# A nanobody against an XRE family transcriptional regulator

The target, from *Comamonas terrigena*, possibly one domain of the protein: MAAVPKVKPNPEVVLSKATLNAAMQLGLNNAELAKVLGISEPSISRIASGSRHIDPHSREGQTALILVRIFRALDLLVGGDSSARNAWMTSHNKVIASVPKAAIQTVPGLVHTIDYLDGMKGAA

The starting nanobody, numbered sequentially rather than by antibody convention: QVKLQQSGGGLVQPGGSLRLSCAASESISSIDAPGWYRQAPGNQRELVATILSGGTIVYADSVKGRFTISRDNAKNTVYLQMNNLEPGDTAVYYCNLRRVRGVGTAEDYWGQGTQVTVSS

Folding the sequences together gives this model.
Amino acid sequence: MAAVPKVKPNPEVVLSKATLNAAMQLGLNNAELAKVLGISEPSISRIASGSRHIDPHSREGQTALILVRIFRALDLLVGGDSSARNAWMTSHNKVIASVPKAAIQTVPGLVHTIDYLDGMKGAA
Amino acid sequence: QVKLQQSGGGLVQPGGSLRLSCAASESISSIDAPGWYRQAPGNQRELVATILSGGTIVYADSVKGRFTISRDNAKNTVYLQMNNLEPGDTAVYYCNLRRVRGVGTAEDYWGQGTQVTVSS
């Protein structure tokens, strides 16, 4: 077997796959994910099919990175339990003063949600 | 190190009630997700109930309406009130306290386990 050069992963493909996985795990449908990223539902469909990718340096790429961070932080809180993750996303959160699934569909709410999850680390 | 001491299990008839307690050796006010898990012989450990940061309380579908989780920060204790017990609730019950720390890490503290047996 001949040696094969290492193929560097395409950052846009990596971010696109991570974003779709985070959306699925967080219980977001295409319409909701479109609102999170600030793009159209047809664009979400193209990303899901692989005919479009998310540019990490774009505005929607920056919000996608935040969404992925929210998933990772939340998954840590719930210890990987999908039922607990979904319940957290769909229940009123006293600190966020909103339902997280709805909150993340706006830029201020998205940032507020990740700030809340990051702030749960036992900072002095 | 947080040490957990569980109590309150035992043998009970179907329809009966038990209250499980989990007392911590230090303050639990900083715990992000106190919870109860159970494991029956031959099965994987499963989540029974947890209180998530922000106020969300989660129950397994099989125990909803019958079990109630609560915490008393003044006593450093987490409780599981189990009503209308069924034979299928027979398991070893474990309390877990989870604290999220640092980037991408969590600390889990587990109790020693308490047997709950529901039989006619």

Every structure and outcome here came from computational prediction, and none from laboratory measurement.

## CDR2 and the target's Trp88 and Tyr116

The first variant combined S53D, T56F and R98F. In the parent, Ser53 hydrogen-bonded to the target's Trp88 and Tyr116, Thr56 lay against Ala87, Trp88 and Ser91, and Arg98 contacted Leu77 and hydrogen-bonded to its backbone. The variant ranked far worse and had no reliable binding geometry. Lost hydrogen bonds or crowding may have been responsible, and the starting design remained the parent.

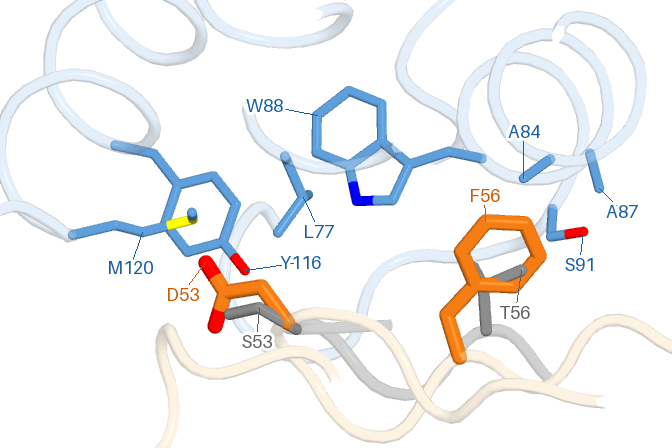
T56F and S53D laid onto the parent's pose, with old side chains gray, new ones orange and target residues, including Trp88 and Tyr116, blue. Here and below, any dashes link polar atoms that lie close in one sampled model; a bond that most other predictions lack is treated as absent in the text.

Next, S53I replaced the same serine, while G102Q changed a CDR3 glycine that only grazed the target's Lys121. The pair was predicted to destabilize the complex severely and was dropped. No dependable pose emerged, possibly because isoleucine lacks the hydroxyl that bonded to Tyr116.

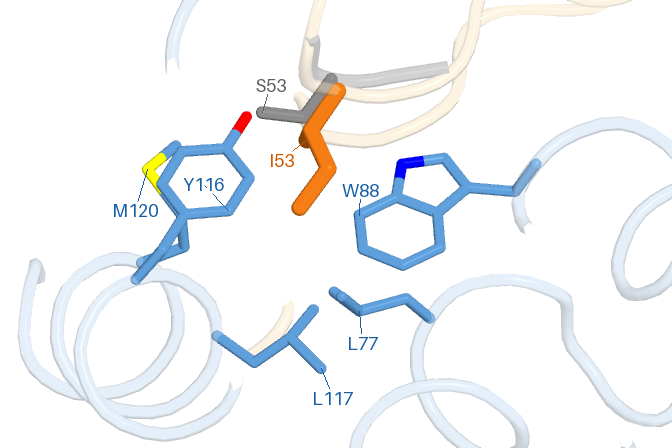
S53I near the target's Trp88, Tyr116 and Met120.

## CDR3 and the target helix bearing Leu77

V100L lengthened a side chain resting on the target's Leu77, and G104A added a methyl group where the binder brushed Leu76. This variant ranked better and became the parent. Leu100 reached Leu76 and Met120 as well as Leu77, whereas Ala104 stayed peripheral. The binder's Ala33 and Val103 gained contacts with Leu77 and Ala73, respectively, although its Thr56 left Trp88. Fuller coverage of this hydrophobic patch was a plausible explanation, but neither substitution was tested alone.

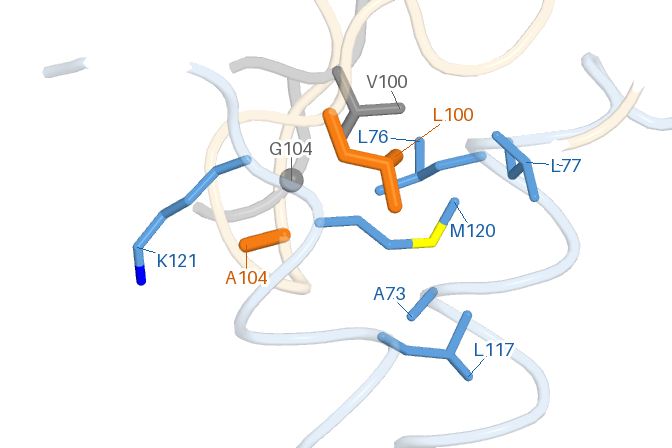
V100L and G104A beside the target's Leu76, Leu77 and Met120.

## The loops around the target's Tyr116 to Lys121

D32Y put an aromatic ring in place of a CDR1 aspartate lying against the target's Met120. It came with A106V, at a position in marginal contact with Leu76. Together they were expected to hurt badly, and the parent was retained. The complex could not be modelled with confidence, and the old contacts offered no clear reason.

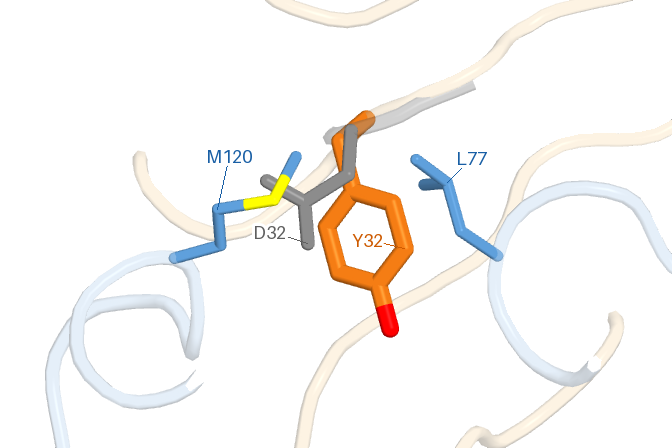
D32Y laid onto the parent's pose, near the target's Leu77 and Met120.

G54I and G102Y gave side chains to two binder glycines. The backbone of Gly54 hydrogen-bonded to the target's Lys94 backbone and to Tyr116, while Gly102 skimmed Asp118 and Lys121. The variant ranked far below the parent and was discarded. Its placement was uncertain. Glycine permits close approaches and backbone angles that other residues resist, and either loop may have depended on that.

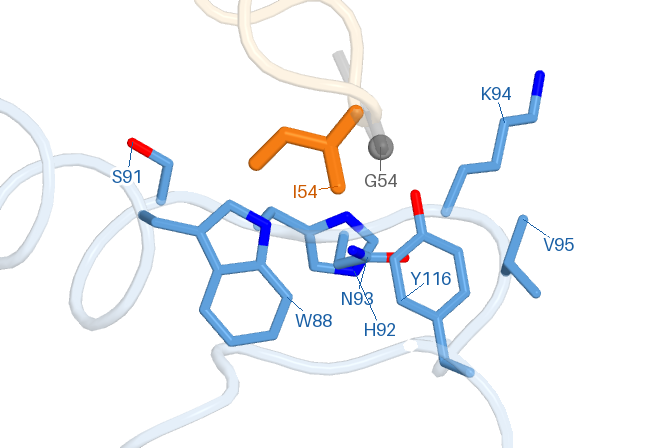
G54I among the target's Trp88, Lys94, Val95 and Tyr116.

S53D was then paired with L100F. The parent's Ser53 now touched the target's Met120 besides bonding to Trp88 and Tyr116, and Leu100 covered Leu76, Leu77 and Met120. A large destabilization was predicted, so neither substitution was kept. No convincing pose remained. Aspartate may have brought charge into a sheltered site without supplying serine's hydrogen-bond donor, or the ring may have fitted poorly.

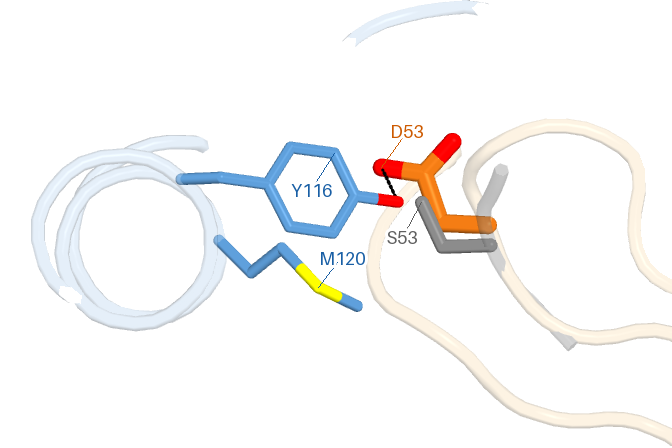
S53D beside the target's Tyr116 and Met120.

Another variant joined D32Y to G102L, altering the binder's contact with Met120 and its light touch on Asp118 and Lys121. It ranked far worse and was set aside, with no trustworthy geometry. Both tyrosine variants had fared poorly, but so had every replacement of Gly102, leaving the cause ambiguous.

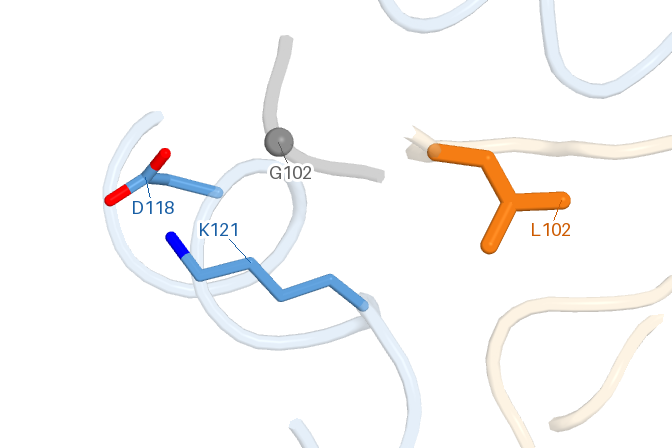
G102L laid onto the parent's pose, near the target's Asp118 and Lys121.

## The target's hydrophobic patch and its borders

D32A shortened the binder side chain next to Met120, and L100K introduced a charge where leucine met Leu76, Leu77 and Met120. The combination was expected to hurt greatly and was not carried forward. The nanobody found no settled position. Burying a lysine among nonpolar side chains is costly, which made L100K a reasonable suspect.

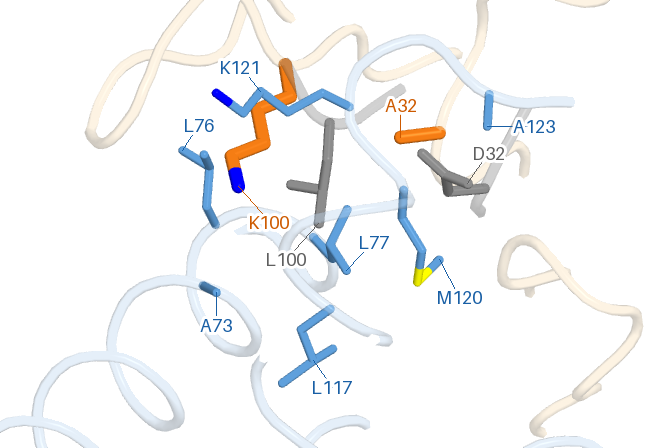
L100K and D32A near the target's Leu76, Leu77 and Met120.

R98Y replaced the arginine bonded to the backbone of the target's Leu77, while V103W enlarged a residue lying against Ala73 and Asp118. The parent stayed, as the variant ranked far worse. No reliable pose was available, but tryptophan may have been too large for the space between those two target helices.

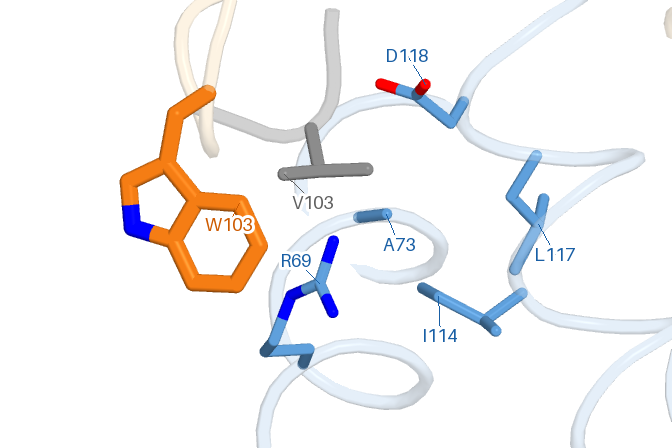
V103W laid onto the parent's pose, near the target's Ala73, Leu117 and Asp118.

S53I returned alongside L100I, removing the hydroxyl bonded to the target's Tyr116 and moving the branch point of the side chain on Leu76, Leu77 and Met120. These substitutions were predicted to destabilize the complex strongly and were rejected. The pose was again uncertain. Since every variant lacking Ser53 had behaved this way, the result said little about isoleucine at position 100.

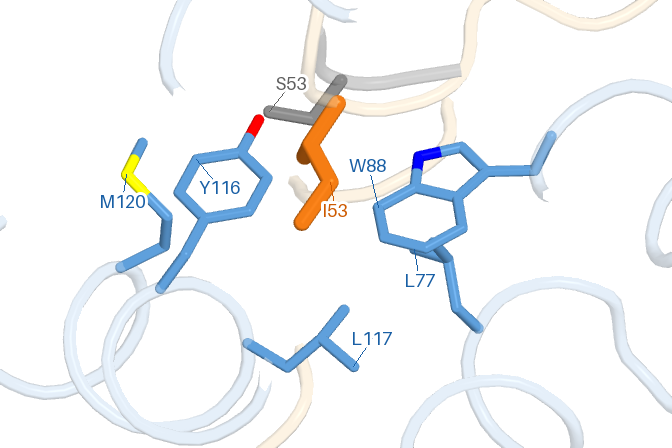
S53I near the target's Leu77, Trp88 and Tyr116.

G54N, R98H and G102E changed the binder's hydrogen-bonding partner for Lys94 and Tyr116, its partner for Leu77, and the glycine near Asp118 and Lys121. The variant fell far down the ranking, leaving the parent in place. It yielded no credible complex. Lost glycine flexibility, histidine's shorter reach or a negative charge near Asp118 could each have contributed.

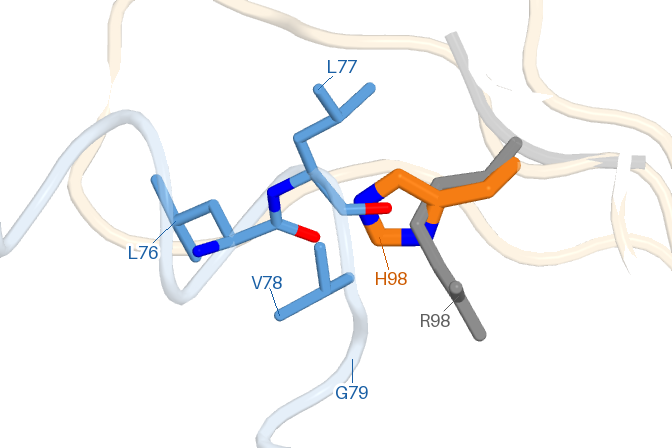
R98H laid onto the parent's pose, near the target's Leu77, Val78 and Gly79.

## The target helix bearing Ser83 and Ala84

V58F enlarged a CDR2 residue that contacted the target's Ala84, and T105S trimmed one that hardly met Leu76. This pair was predicted to stabilize the complex and was adopted. Phe58 lay across both Ser83 and Ala84, while Ser105 remained marginal. The binder's Leu52 also gained Leu77, and its Thr56 recovered Trp88. The small side chains on this helix probably left room for a ring, although a contribution from T105S could not be excluded.

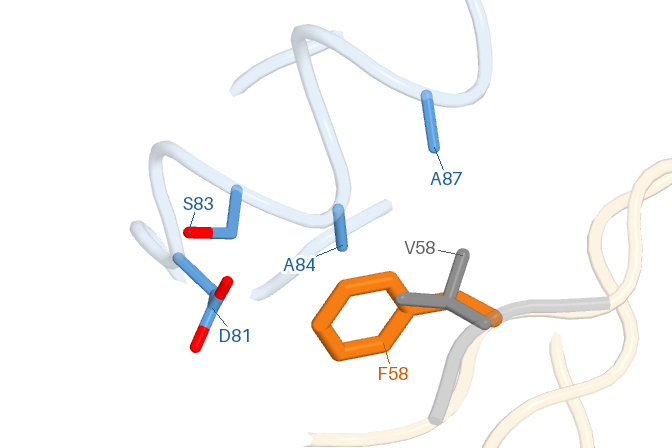
V58F beside the target's Ser83, Ala84 and Ala87.

## CDR1 and its neighboring loops

D32W, P34M and V103A were introduced together. Asp32 had rested on the target's Met120, Pro34 had made no persistent contact, and Val103 had touched Ala73 and Asp118. The variant ranked better and became the new parent.

Trp32 only brushed Leu77, and Met34 made no lasting contact. Instead, the binder's Ile31 settled onto Leu77, Tyr116 and Leu117, suggesting that CDR1 had rearranged. Ala103 stayed against Asp118 and hydrogen-bonded to it through its own backbone, perhaps because the smaller residue could approach more closely. These gains apparently outweighed the loss of the Leu52 contact with Val78 and of the hydrogen bonds from Ser53 to Trp88 and Arg98 to Leu77. No single substitution could be credited.

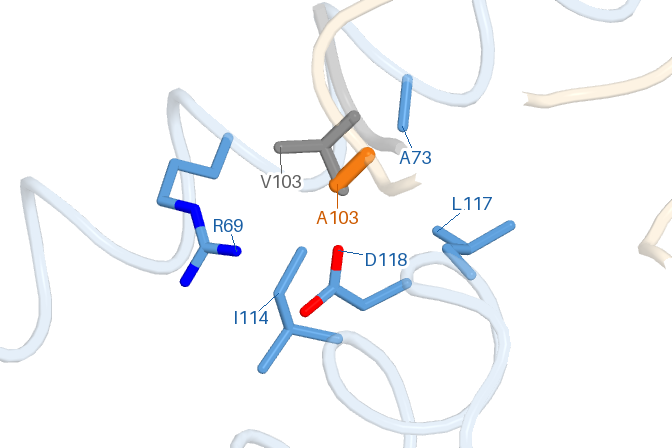
V103A near the target's Ala73, Leu117 and Asp118.

I31L altered the newly engaged isoleucine, accompanied by G54Y and T56F. Gly54 had bonded to the target's Lys94 and Tyr116, and Thr56 had contacted Ala87 and Trp88. The variant ranked worse and was not kept. In a shifted pose, Tyr54 touched Val95 and Tyr116 without glycine's hydrogen bonds, Phe56 added Ser91, and Leu31 merely grazed Gly119, Met120 and Ala123. The binder's Arg98 regained its bond to Leu77 and its Leu100 reached Leu76, but Ala33 and Leu52 lost Leu77, and Leu52 also lost Trp88. The added bulk seemed to displace more useful contacts than it made.

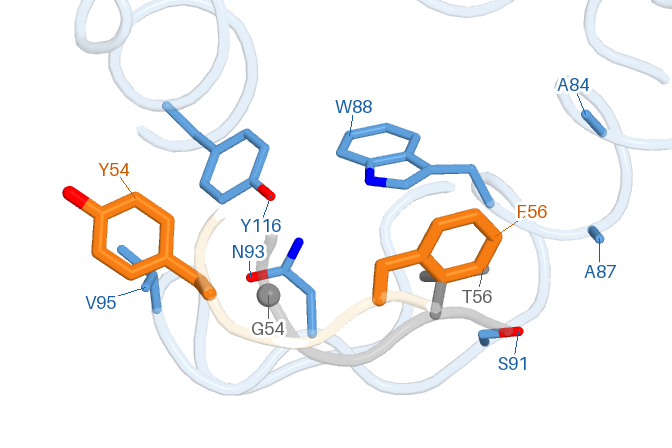
T56F and G54Y near the target's Trp88, Val95 and Tyr116.

T56I and L100F replaced the threonine on the target's Ala87 and Trp88 and the leucine now seated on Ala73, Leu77 and Leu117. They were expected to hurt substantially, and the parent stood. Ile56 contacted Trp88, Ser91 and Asn93, while Phe100 lay on Leu76, Leu77, Met120 and Lys121. The binder's Trp32 gained Leu77 and Met120, and its Ser53 regained the bond to Trp88, but Ile31 lost its entire hydrophobic site. The ring may have been unable to occupy leucine's place, disturbing CDR1 in turn.

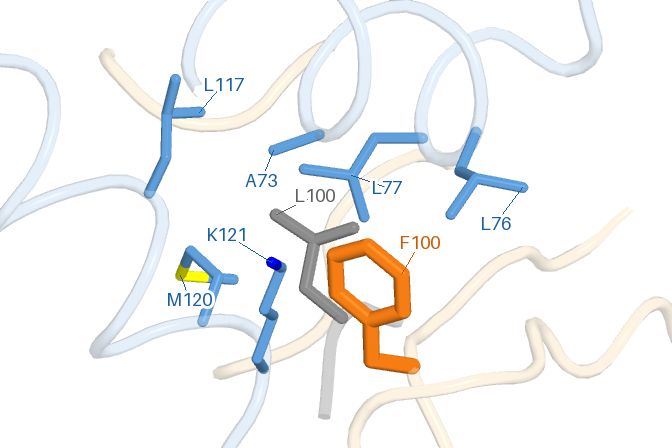
L100F near the target's Leu76, Leu77, Leu117 and Met120.

## The whole interface

The best design carried D32W, P34M, V58F, V100L, V103A, G104A and T105S. It ranked far better than the start, with a confidently predicted interface.

Its sequence: QVKLQQSGGGLVQPGGSLRLSCAASESISSIWAMGWYRQAPGNQRELVATILSGGTIFYADSVKGRFTISRDNAKNTVYLQMNNLEPGDTAVYYCNLRRLRGAASAEDYWGQGTQVTVSS

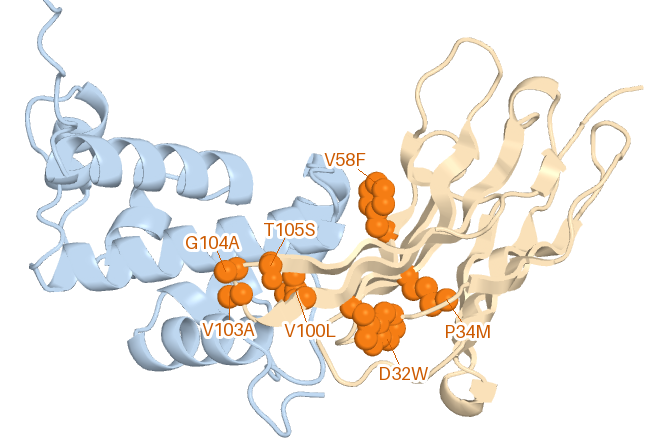
The final complex, with the target pale blue, the binder pale orange and side chains that differ from the start as orange spheres.

The predictions favored close hydrophobic packing around the target's Leu77, supplied by the binder's Ile31, Ala33, Leu52 and Leu100, with Arg98 alongside. In CDR2 they favored Ser53 and Gly54 for hydrogen bonds to Tyr116 and Lys94, a compact Thr56 against Trp88, and an aromatic residue at 58 over Ser83 and Ala84. A small residue at 103 suited the approach to Asp118.

The predictions argued against replacing the binder's Ser53, Gly54, Arg98 or Gly102, adding bulk at 56 or 103, and placing a ring or charge at 100. Because substitutions always came in groups, these preferences remained inferences. Larger side chains appeared useful where the target offered room and the surrounding hydrophobic contacts survived.